An arginine sits on a loop of this bacterial nuclear transport factor 2 family protein, between a proline and a glutamate. It offers a binder a positive charge, a long side chain to lean on and a backbone that can form hydrogen bonds. The binder here is a nanobody, and each variant is built on the best design so far, the incumbent. All structures and binding effects are computed estimates that would need confirming in the lab.

Target sequence: MTPEEQLIQRYFEAFNRHDIEGVMACFHDHPLIVDSEGRRFEGREEVRRHYETSFALFPDGRCDLRLLTGHDGHGVAESLFHGTRPREGKVVEALGAEVVEVVNDKIKEIRDYHRPAPAKAA

Starting nanobody: EVQLVESGGGLVQAGGSLGLSCSASGLIFSDSMFGWYRQAPGKQREFVARITDTDNTLYADTVKGRFTISRDNAKNTVYLQMNSLKPEDTAVYYCSSLDSEDRLYWGQGTLVTVSS

The two are predicted to dock like this:
Amino acid sequence: MTPEEQLIQRYFEAFNRHDIEGVMACFHDHPLIVDSEGRRFEGREEVRRHYETSFALFPDGRCDLRLLTGHDGHGVAESLFHGTRPREGKVVEALGAEVVEVVNDKIKEIRDYHRPAPAKAA
Amino acid sequence: EVQLVESGGGLVQAGGSLGLSCSASGLIFSDSMFGWYRQAPGKQREFVARITDTDNTLYADTVKGRFTISRDNAKNTVYLQMNSLKPEDTAVYYCSSLDSEDRLYWGQGTLVTVSS
């Protein structure tokens, strides 16, 4: 595994444990997330809040990593997100990919391209 | 200012029961979702239970069937009834809320100790 792939794998492992400190340890001092709707989360405080909110919205949320490749400061991870939609109580699955930029062995940027699948009854 | 204040923690024998309360102020209670989390010494905080503004509930597998989350909109209070307690349930228990704008708030926690 490349260093980029190892970093991204650690990020998904921390995400799946809902380990906010483990997630943030993977990020650069000046990170950026662009979500699938184009919303931007800039800097460590906004990025932390983004993940804390995600964990609160989907306490059962997990991303199953499917395909991971990374070289030369770049990475792409395909994953399937699972979680229970809060107000409807229905299972959601969302397949997608994240394009990751790595600087100094830290995640500098994530661009998220997940698409929601139809909700399943619980 | 949003405030979440937990109460009801204490020492209880294994197999016993304990009820926790979380009083919420500074938010629109009926529009908010609430959760309980716990953190044992040396471990990361973990999800316990969540209740939505429409009373849908979700439980961690480790507490399902033993713990019940509920809410009383008239009292702006969320409850966690804990039955059949085990020593591994020992932790600081935190109340959390997510308001209608997805802003996340945390309480200060209440300690639950389950002795064998």

Numbering runs sequentially along each chain, with no antibody scheme. At the start, the nanobody's Asp53 forms a salt bridge with that arginine, Arg87, while its Met33, Arg50 and Thr52 gather around target Pro86. Binder Phe47, Arg50 and Leu58 meet target Pro59, and CDR3 residues Leu98 and Leu104 rest against a nearby helix.

## Variant 1: N56L and L98M

Together, N56L and L98M are computed to be favorable. In CDR2, position 56 trades a hydrogen bond to the target's Arg87 backbone for contact with Glu88. In CDR3, Met98 keeps the leucine's contacts with target Ala56 and Leu57 and also reaches Thr53, plausibly because it is longer and more flexible. Either mutation could account for the gain, and both enter the incumbent.

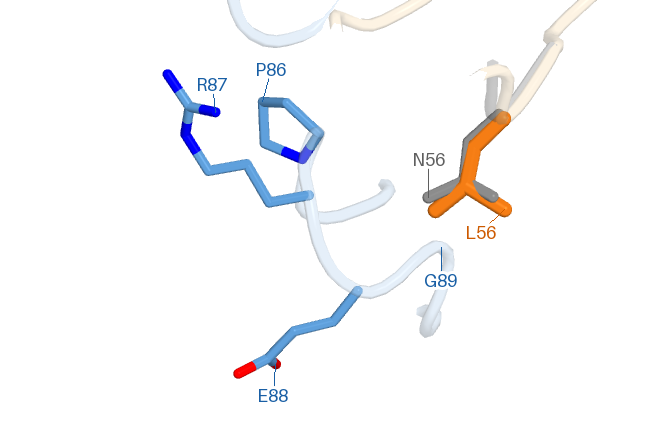
N56L beside target Pro86, Arg87, Glu88 and Gly89, with the old side chain gray, the new one orange and the target's residues blue. Here and below, any dashes link polar atoms that lie close in one sampled model; the text counts only contacts that most of the models share.

## Variant 2: R50F and D53W

R50F with D53W is predicted to be severely damaging. In the incumbent's CDR2, Arg50 hydrogen-bonds to the backbone of target Ala56 and Leu57, and Asp53 pairs with target Arg87. These aromatic replacements cannot reproduce that polar pattern, which may be why no reliable binding pose emerges.

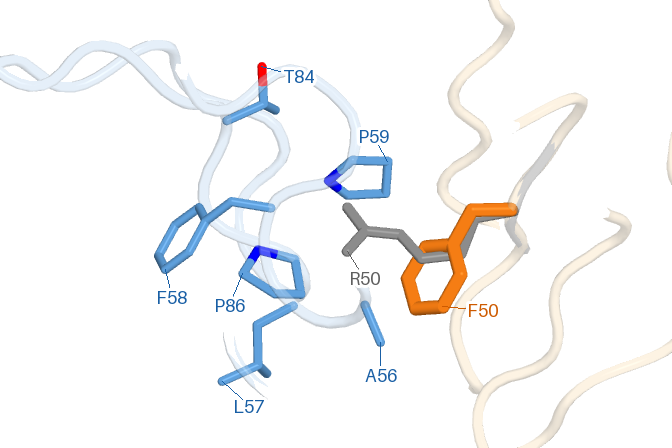
R50F laid onto the incumbent's pose, near target Ala56, Leu57, Pro59 and Pro86.

## Variant 3: L104F

On its own, L104F is computed to be strongly unfavorable. The binder's Leu104 lies against Glu52 and Ala56 of the target helix, and with phenylalanine the nanobody cannot be placed with confidence. Both side chains are hydrophobic, so size or shape is the likelier problem.

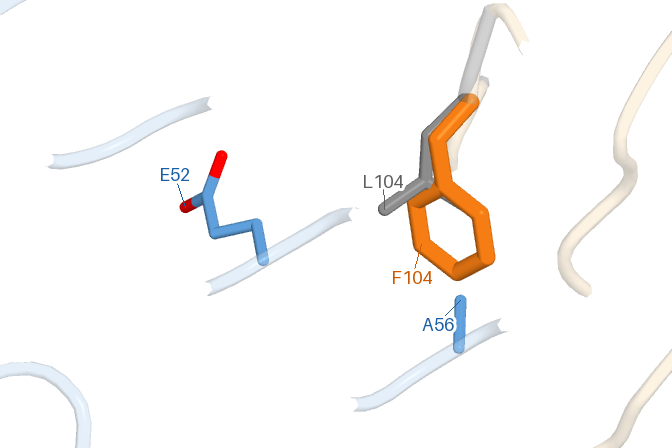
L104F laid onto the incumbent's pose, beside target Glu52 and Ala56.

## Variant 4: R50Y and D53Y

The pairing of R50Y and D53Y is predicted to be highly damaging, and its docking is uncertain. Tyrosine can form hydrogen bonds, but that apparently does not make up for losing both Arg50's grip on the target backbone and Asp53's charge opposite target Arg87.

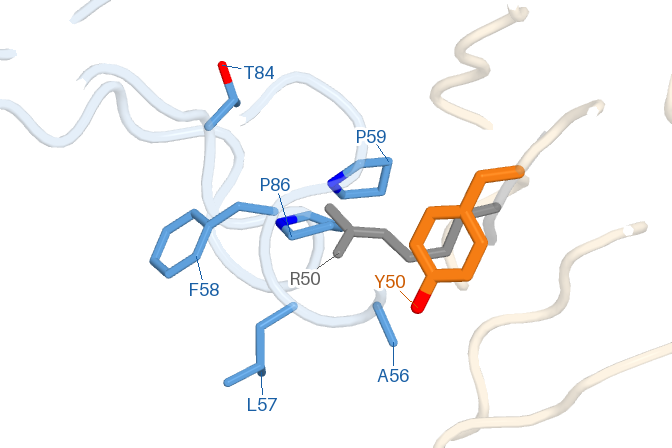
R50Y among target Ala56, Leu57, Pro59 and Pro86.

## Variant 5: D31E and T52S

D31E and T52S are jointly predicted to be advantageous. Position 31, in CDR1, only grazes target Arg87 before and after. In CDR2, Thr52 rests on target Pro86, whereas Ser52 hydrogen-bonds to its backbone. Dropping the methyl may let the hydroxyl turn into place, though neither mutation is tested alone. Binder Asp102 loses contact with target Leu57, but both mutations are carried forward.

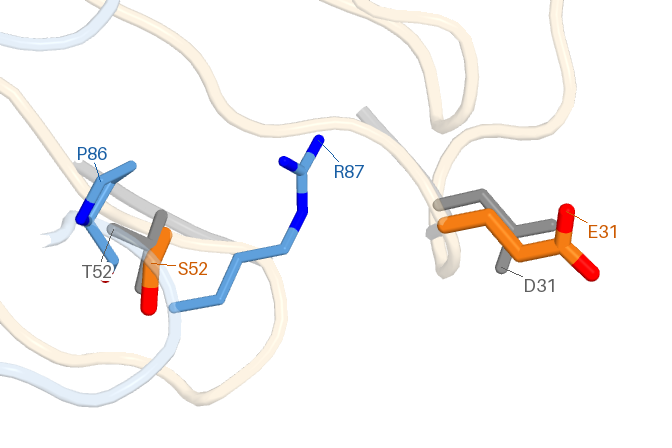
T52S and D31E with target Pro86 and Arg87.

## Variant 6: M33F

In CDR1, M33F is computed to be unfavorable. The ring keeps methionine's contact with target Pro86 and adds Arg87, so the contacts alone do not explain the result. Met33 stays.

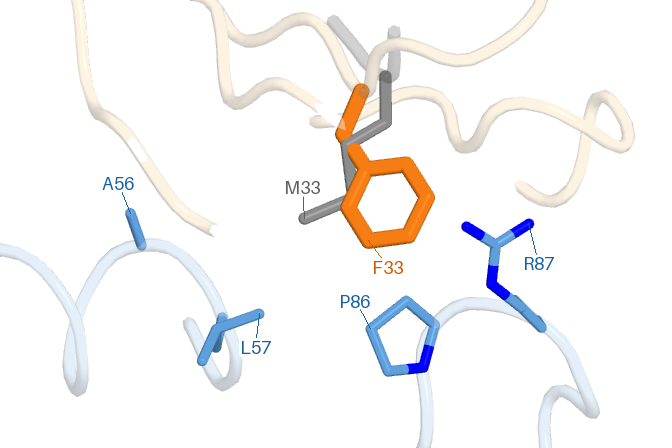
M33F near target Ala56, Leu57, Pro86 and Arg87.

## Variant 7: M98L and L104Y

Combining M98L with L104Y is predicted to be very damaging. Both CDR3 positions normally touch the target helix around Ala56, and this variant has no dependable pose. The starting design accommodates Leu98, so suspicion falls on the ring at 104, in line with L104F.

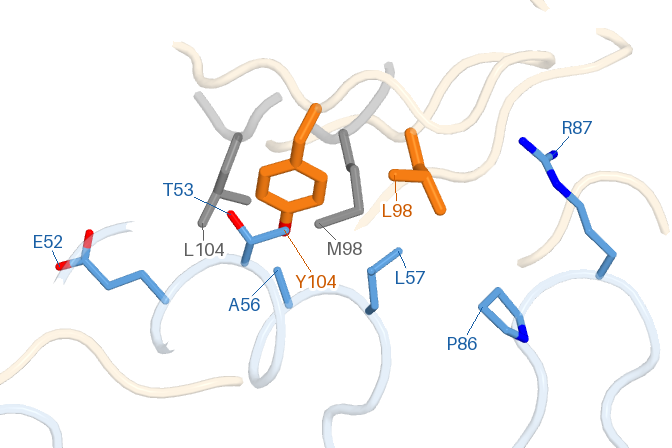
M98L and L104Y with target Glu52, Thr53, Ala56 and Leu57.

## Variant 8: D53P and L104I

D53P plus L104I is computed to be strongly unfavorable. Proline gives up the salt bridge to target Arg87 and finds no lasting contact in return. Ile104 still meets target Ala56 but exchanges Glu52 for Thr53. The lost charge and the altered branching could both contribute.

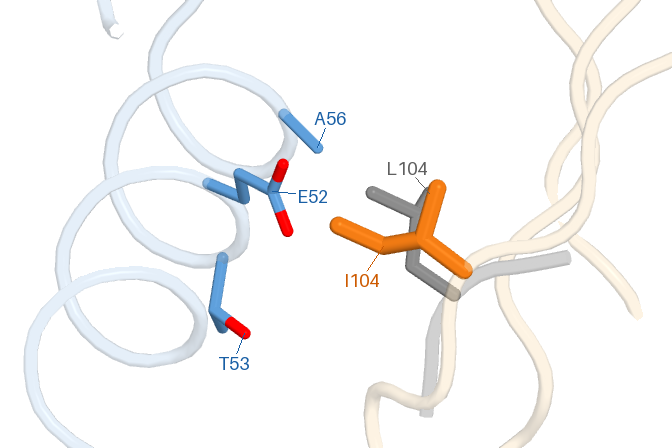
L104I against target Glu52, Thr53 and Ala56.

## Variant 9: D53K and L58R

The CDR2 mutations D53K and L58R are predicted to be severely damaging. Lysine puts a positive charge where aspartate paired with target Arg87, and arginine replaces a leucine seated on target Pro59 and Asp60. Repulsion is a reasonable guess, but there is no trustworthy pose to check it against.

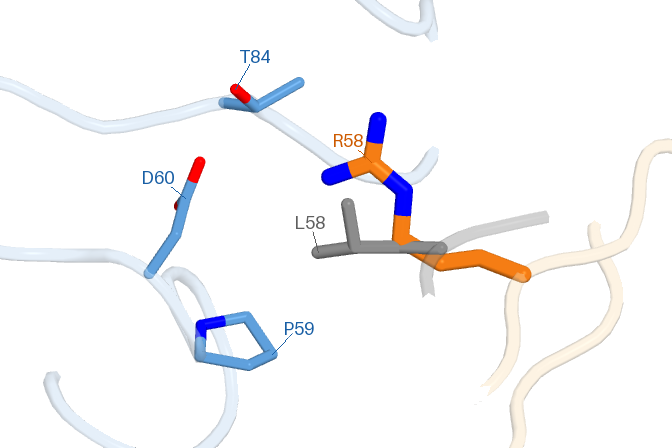
L58R near target Pro59, Asp60 and Thr84.

## Variant 10: D99Q

D99Q, in CDR3, is computed to be unfavorable. Asp99 has a backbone hydrogen bond with target Arg87, while Gln99 makes no consistent contact, perhaps because the loop shifts. New contacts from binder Ser52 to target Pro86 and binder Glu101 to target Leu57 apparently fail to compensate.

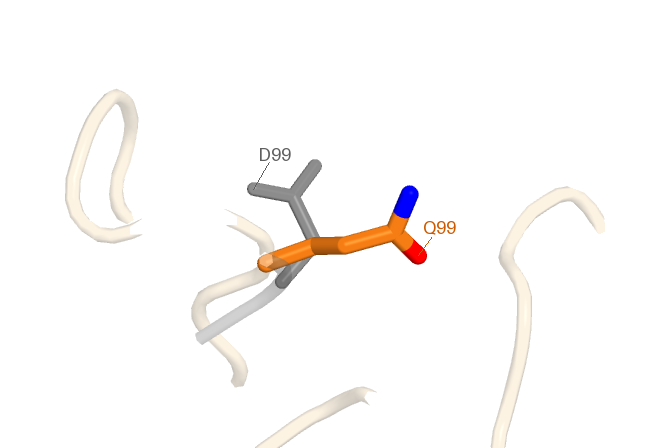
D99Q, with no target residue close enough to be drawn.

## Variant 11: D102F and L104M

Taken together, D102F and L104M are predicted to be highly damaging. Phenylalanine removes the salt bridge between the incumbent's Asp102 and target Arg87, while methionine replaces the leucine on target Glu52 and Ala56. The complex is too uncertain to divide the blame between these CDR3 changes.

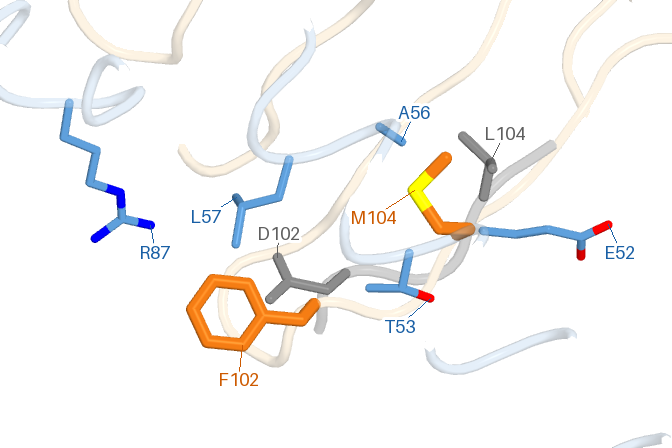
L104M and D102F with target Glu52, Ala56, Leu57 and Arg87.

## Variant 12: D102N and L104P

D102N alongside L104P is computed to be very unfavorable. Asn102 replaces the salt bridge to target Arg87 with a hydrogen bond and touches Leu57, and binder Glu31 gains a backbone hydrogen bond with Arg87. Pro104, however, leaves target Glu52 and Ala56 and only brushes Thr53. Poorer helix packing and the missing charge may outweigh the additions.

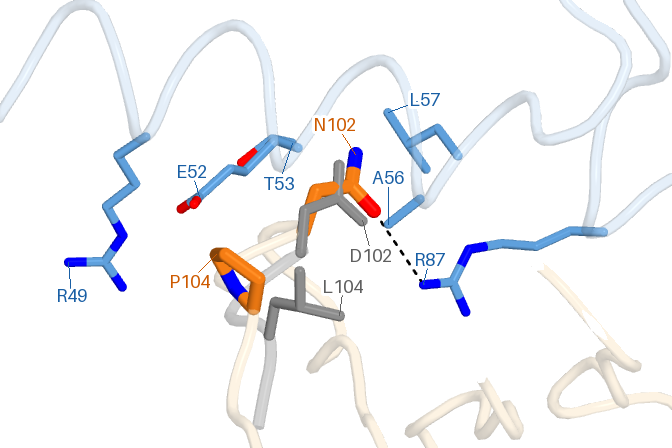
D102N and L104P with target Glu52, Thr53, Ala56, Leu57 and Arg87.

## Variant 13: D53G and L58I

The combination of D53G and L58I is predicted to be damaging. Glycine has no side chain to offer target Arg87, and Ile58 meets target Thr84 instead of Pro59 and Asp60. Either change could be costly, even though binder Asp102 regains contact with target Leu57.

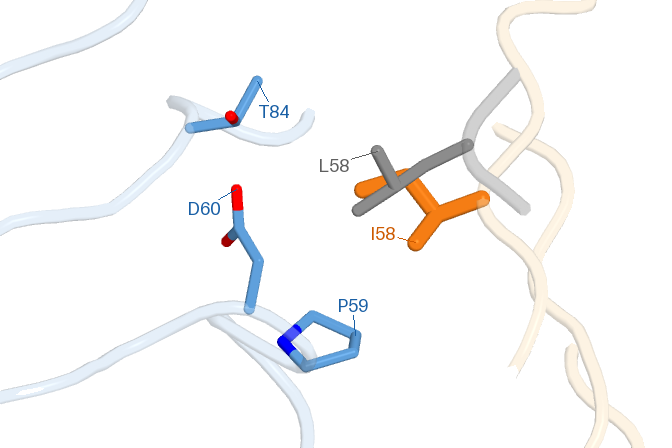
L58I beside target Pro59, Asp60 and Thr84.

## Variant 14: D53F and S100Y

D53F with S100Y is computed to be strongly unfavorable. Phe53 still lies against target Arg87 but cannot form a salt bridge, and CDR3's Tyr100 loses serine's faint touch on that residue. This hints that packing is no substitute for charge at 53, although S100Y may share the cost.

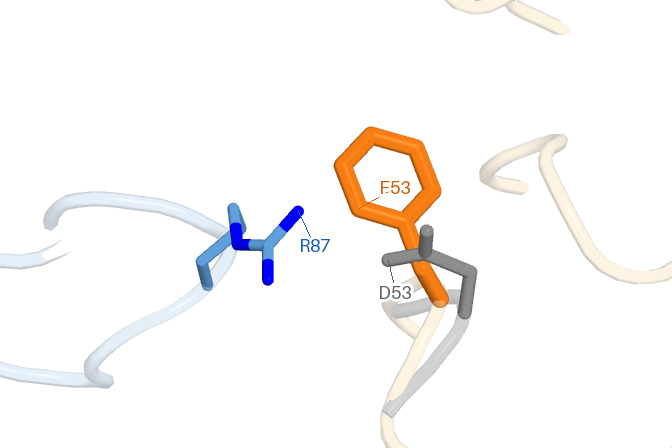
D53F next to target Arg87.

## Variant 15: D102E

D102E is predicted to be tolerated, with essentially no change. The longer acid gives up the salt bridge to target Arg87 and settles against Thr53, while binder Ser52 and Leu56 pick up contacts with target Pro86 and Arg87, respectively. This particular bridge therefore looks replaceable. The incumbent keeps Asp102.

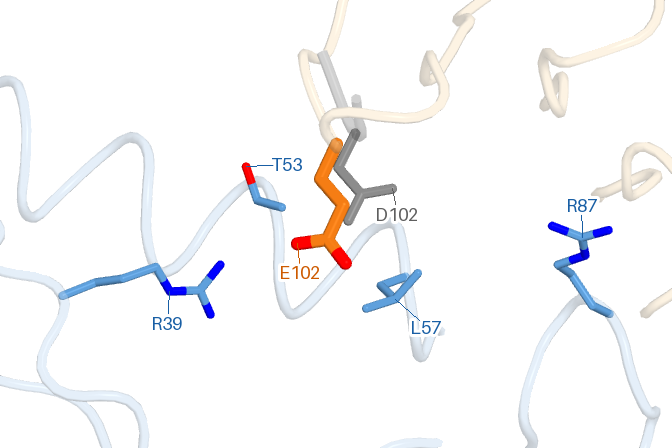
D102E with target Arg39, Thr53, Leu57 and Arg87.

## Variant 16: S52F and L56H

In CDR2, S52F and L56H together are predicted to be severely damaging. Phenylalanine lacks a hydroxyl to bond with the backbone of target Pro86, and histidine replaces the leucine touching target Glu88. Crowding at 52 is plausible, but no convincing pose is available to confirm it.

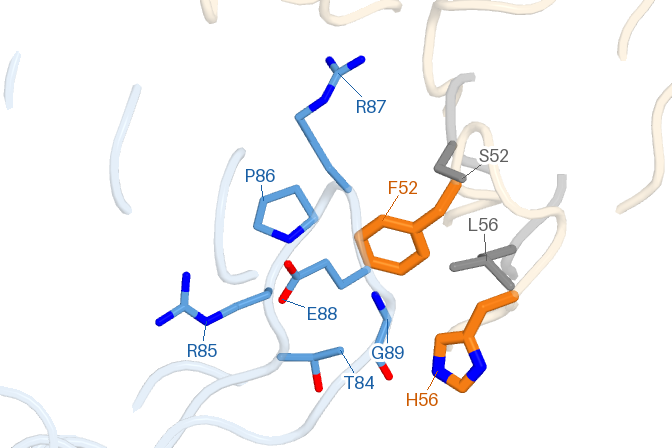
S52F and L56H along the target segment from Thr84 to Gly89.

## Variant 17: L56N

L56N, a return to the starting residue, is computed to be favorable and joins the incumbent. In place of leucine's contact with target Glu88, Asn56 hydrogen-bonds to the Arg87 backbone and touches Gly89. Binder Ser52 and Thr54 also gain packing against target Pro86 and Arg87, respectively. A small polar side chain seems to suit this loop, which suggests that L98M drove the gain in variant 1.

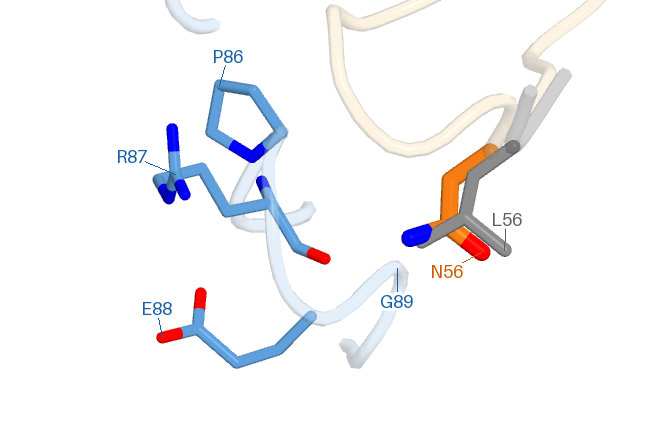
L56N beside target Pro86, Arg87, Glu88 and Gly89.

## Variant 18: T54P

The single mutation T54P is predicted to be highly damaging. Thr54 leans on target Arg87 and hydrogen-bonds to its backbone, and proline does neither. The binder also loses the Asp53 salt bridge and the packing of Ser52 and Asn56 against target Pro86 and Gly89, as though proline's constrained backbone reshapes CDR2.

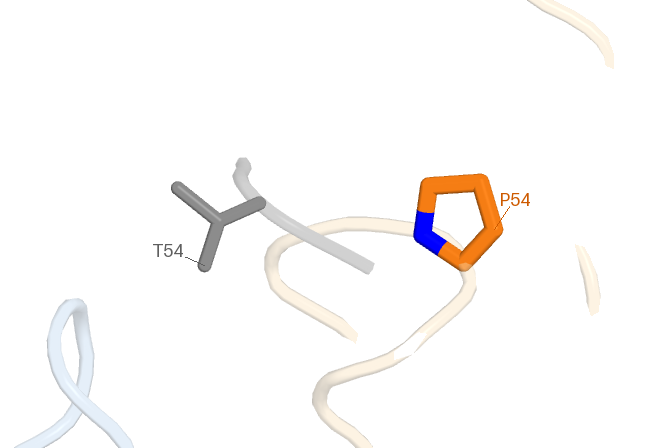
T54P with the old binder laid onto the new pose and no target residue near enough to be drawn.

## Variant 19: L58A

L58A is computed to be strongly unfavorable. Alanine appears too short to maintain leucine's contacts with target Pro59 and Asp60, and binder Thr54 and Asn56 lose packing against the target too. Framework residues gain a contact (Tyr37 with target Ala56) and a hydrogen bond (Gln44 with target Asp19), evidently without making up the difference.

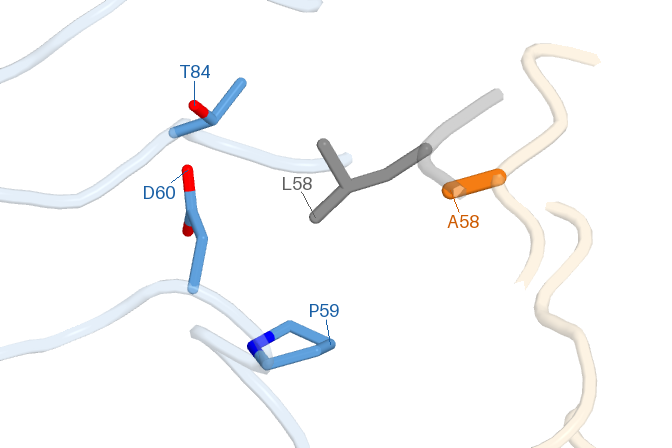
L58A near target Pro59, Asp60 and Thr84.

## What this target wants

The best design is variant 17, which carries D31E, T52S and L98M and is computed to be far more favorable than the start, with a confidently predicted interface.

Final nanobody: EVQLVESGGGLVQAGGSLGLSCSASGLIFSESMFGWYRQAPGKQREFVARISDTDNTLYADTVKGRFTISRDNAKNTVYLQMNSLKPEDTAVYYCSSMDSEDRLYWGQGTLVTVSS

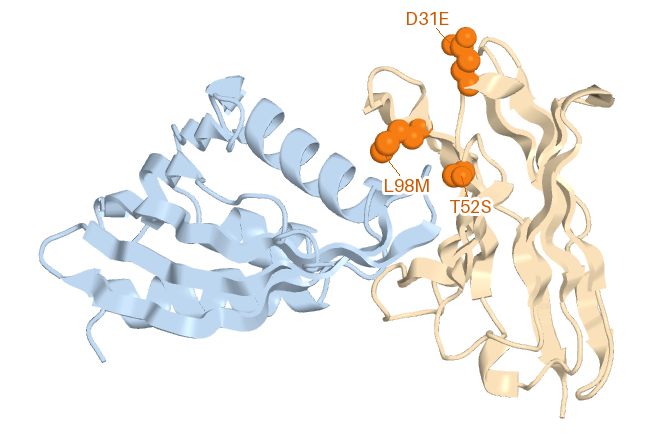
The final complex, with the target pale blue, the binder pale orange and the side chains changed by D31E, T52S and L98M as orange spheres.

Around the target's Pro86 and Arg87, the predictions favor small polar side chains in CDR2. Ser52, Thr54 and Asn56 hydrogen-bond to the loop's backbone, and Asp53 supplies the opposing charge. Every variant replacing Asp53 fares worse, though always with a second mutation present.

Across target Leu57, Pro59 and Pro86, the models favor a flexible Met33, a full-sized Leu58 and an Arg50 that combines packing with backbone bonding, though Arg50 is also changed only in pairs. Framework Gln44 and Phe47 make contacts but are untested. Along the target helix from Glu52 to Leu57, the preference is for nonaromatic hydrophobic residues, Met98 and Leu104. Elsewhere in CDR3, aspartate is preferred to glutamine at 99, while 102 accepts either acid.

The predictions argue against aromatic rings at binder positions 33 and 104, proline at 54 and trimming Leu58 to alanine. With less certainty, they also discourage bulk at 52 and removing the charge of Arg50 or Asp53.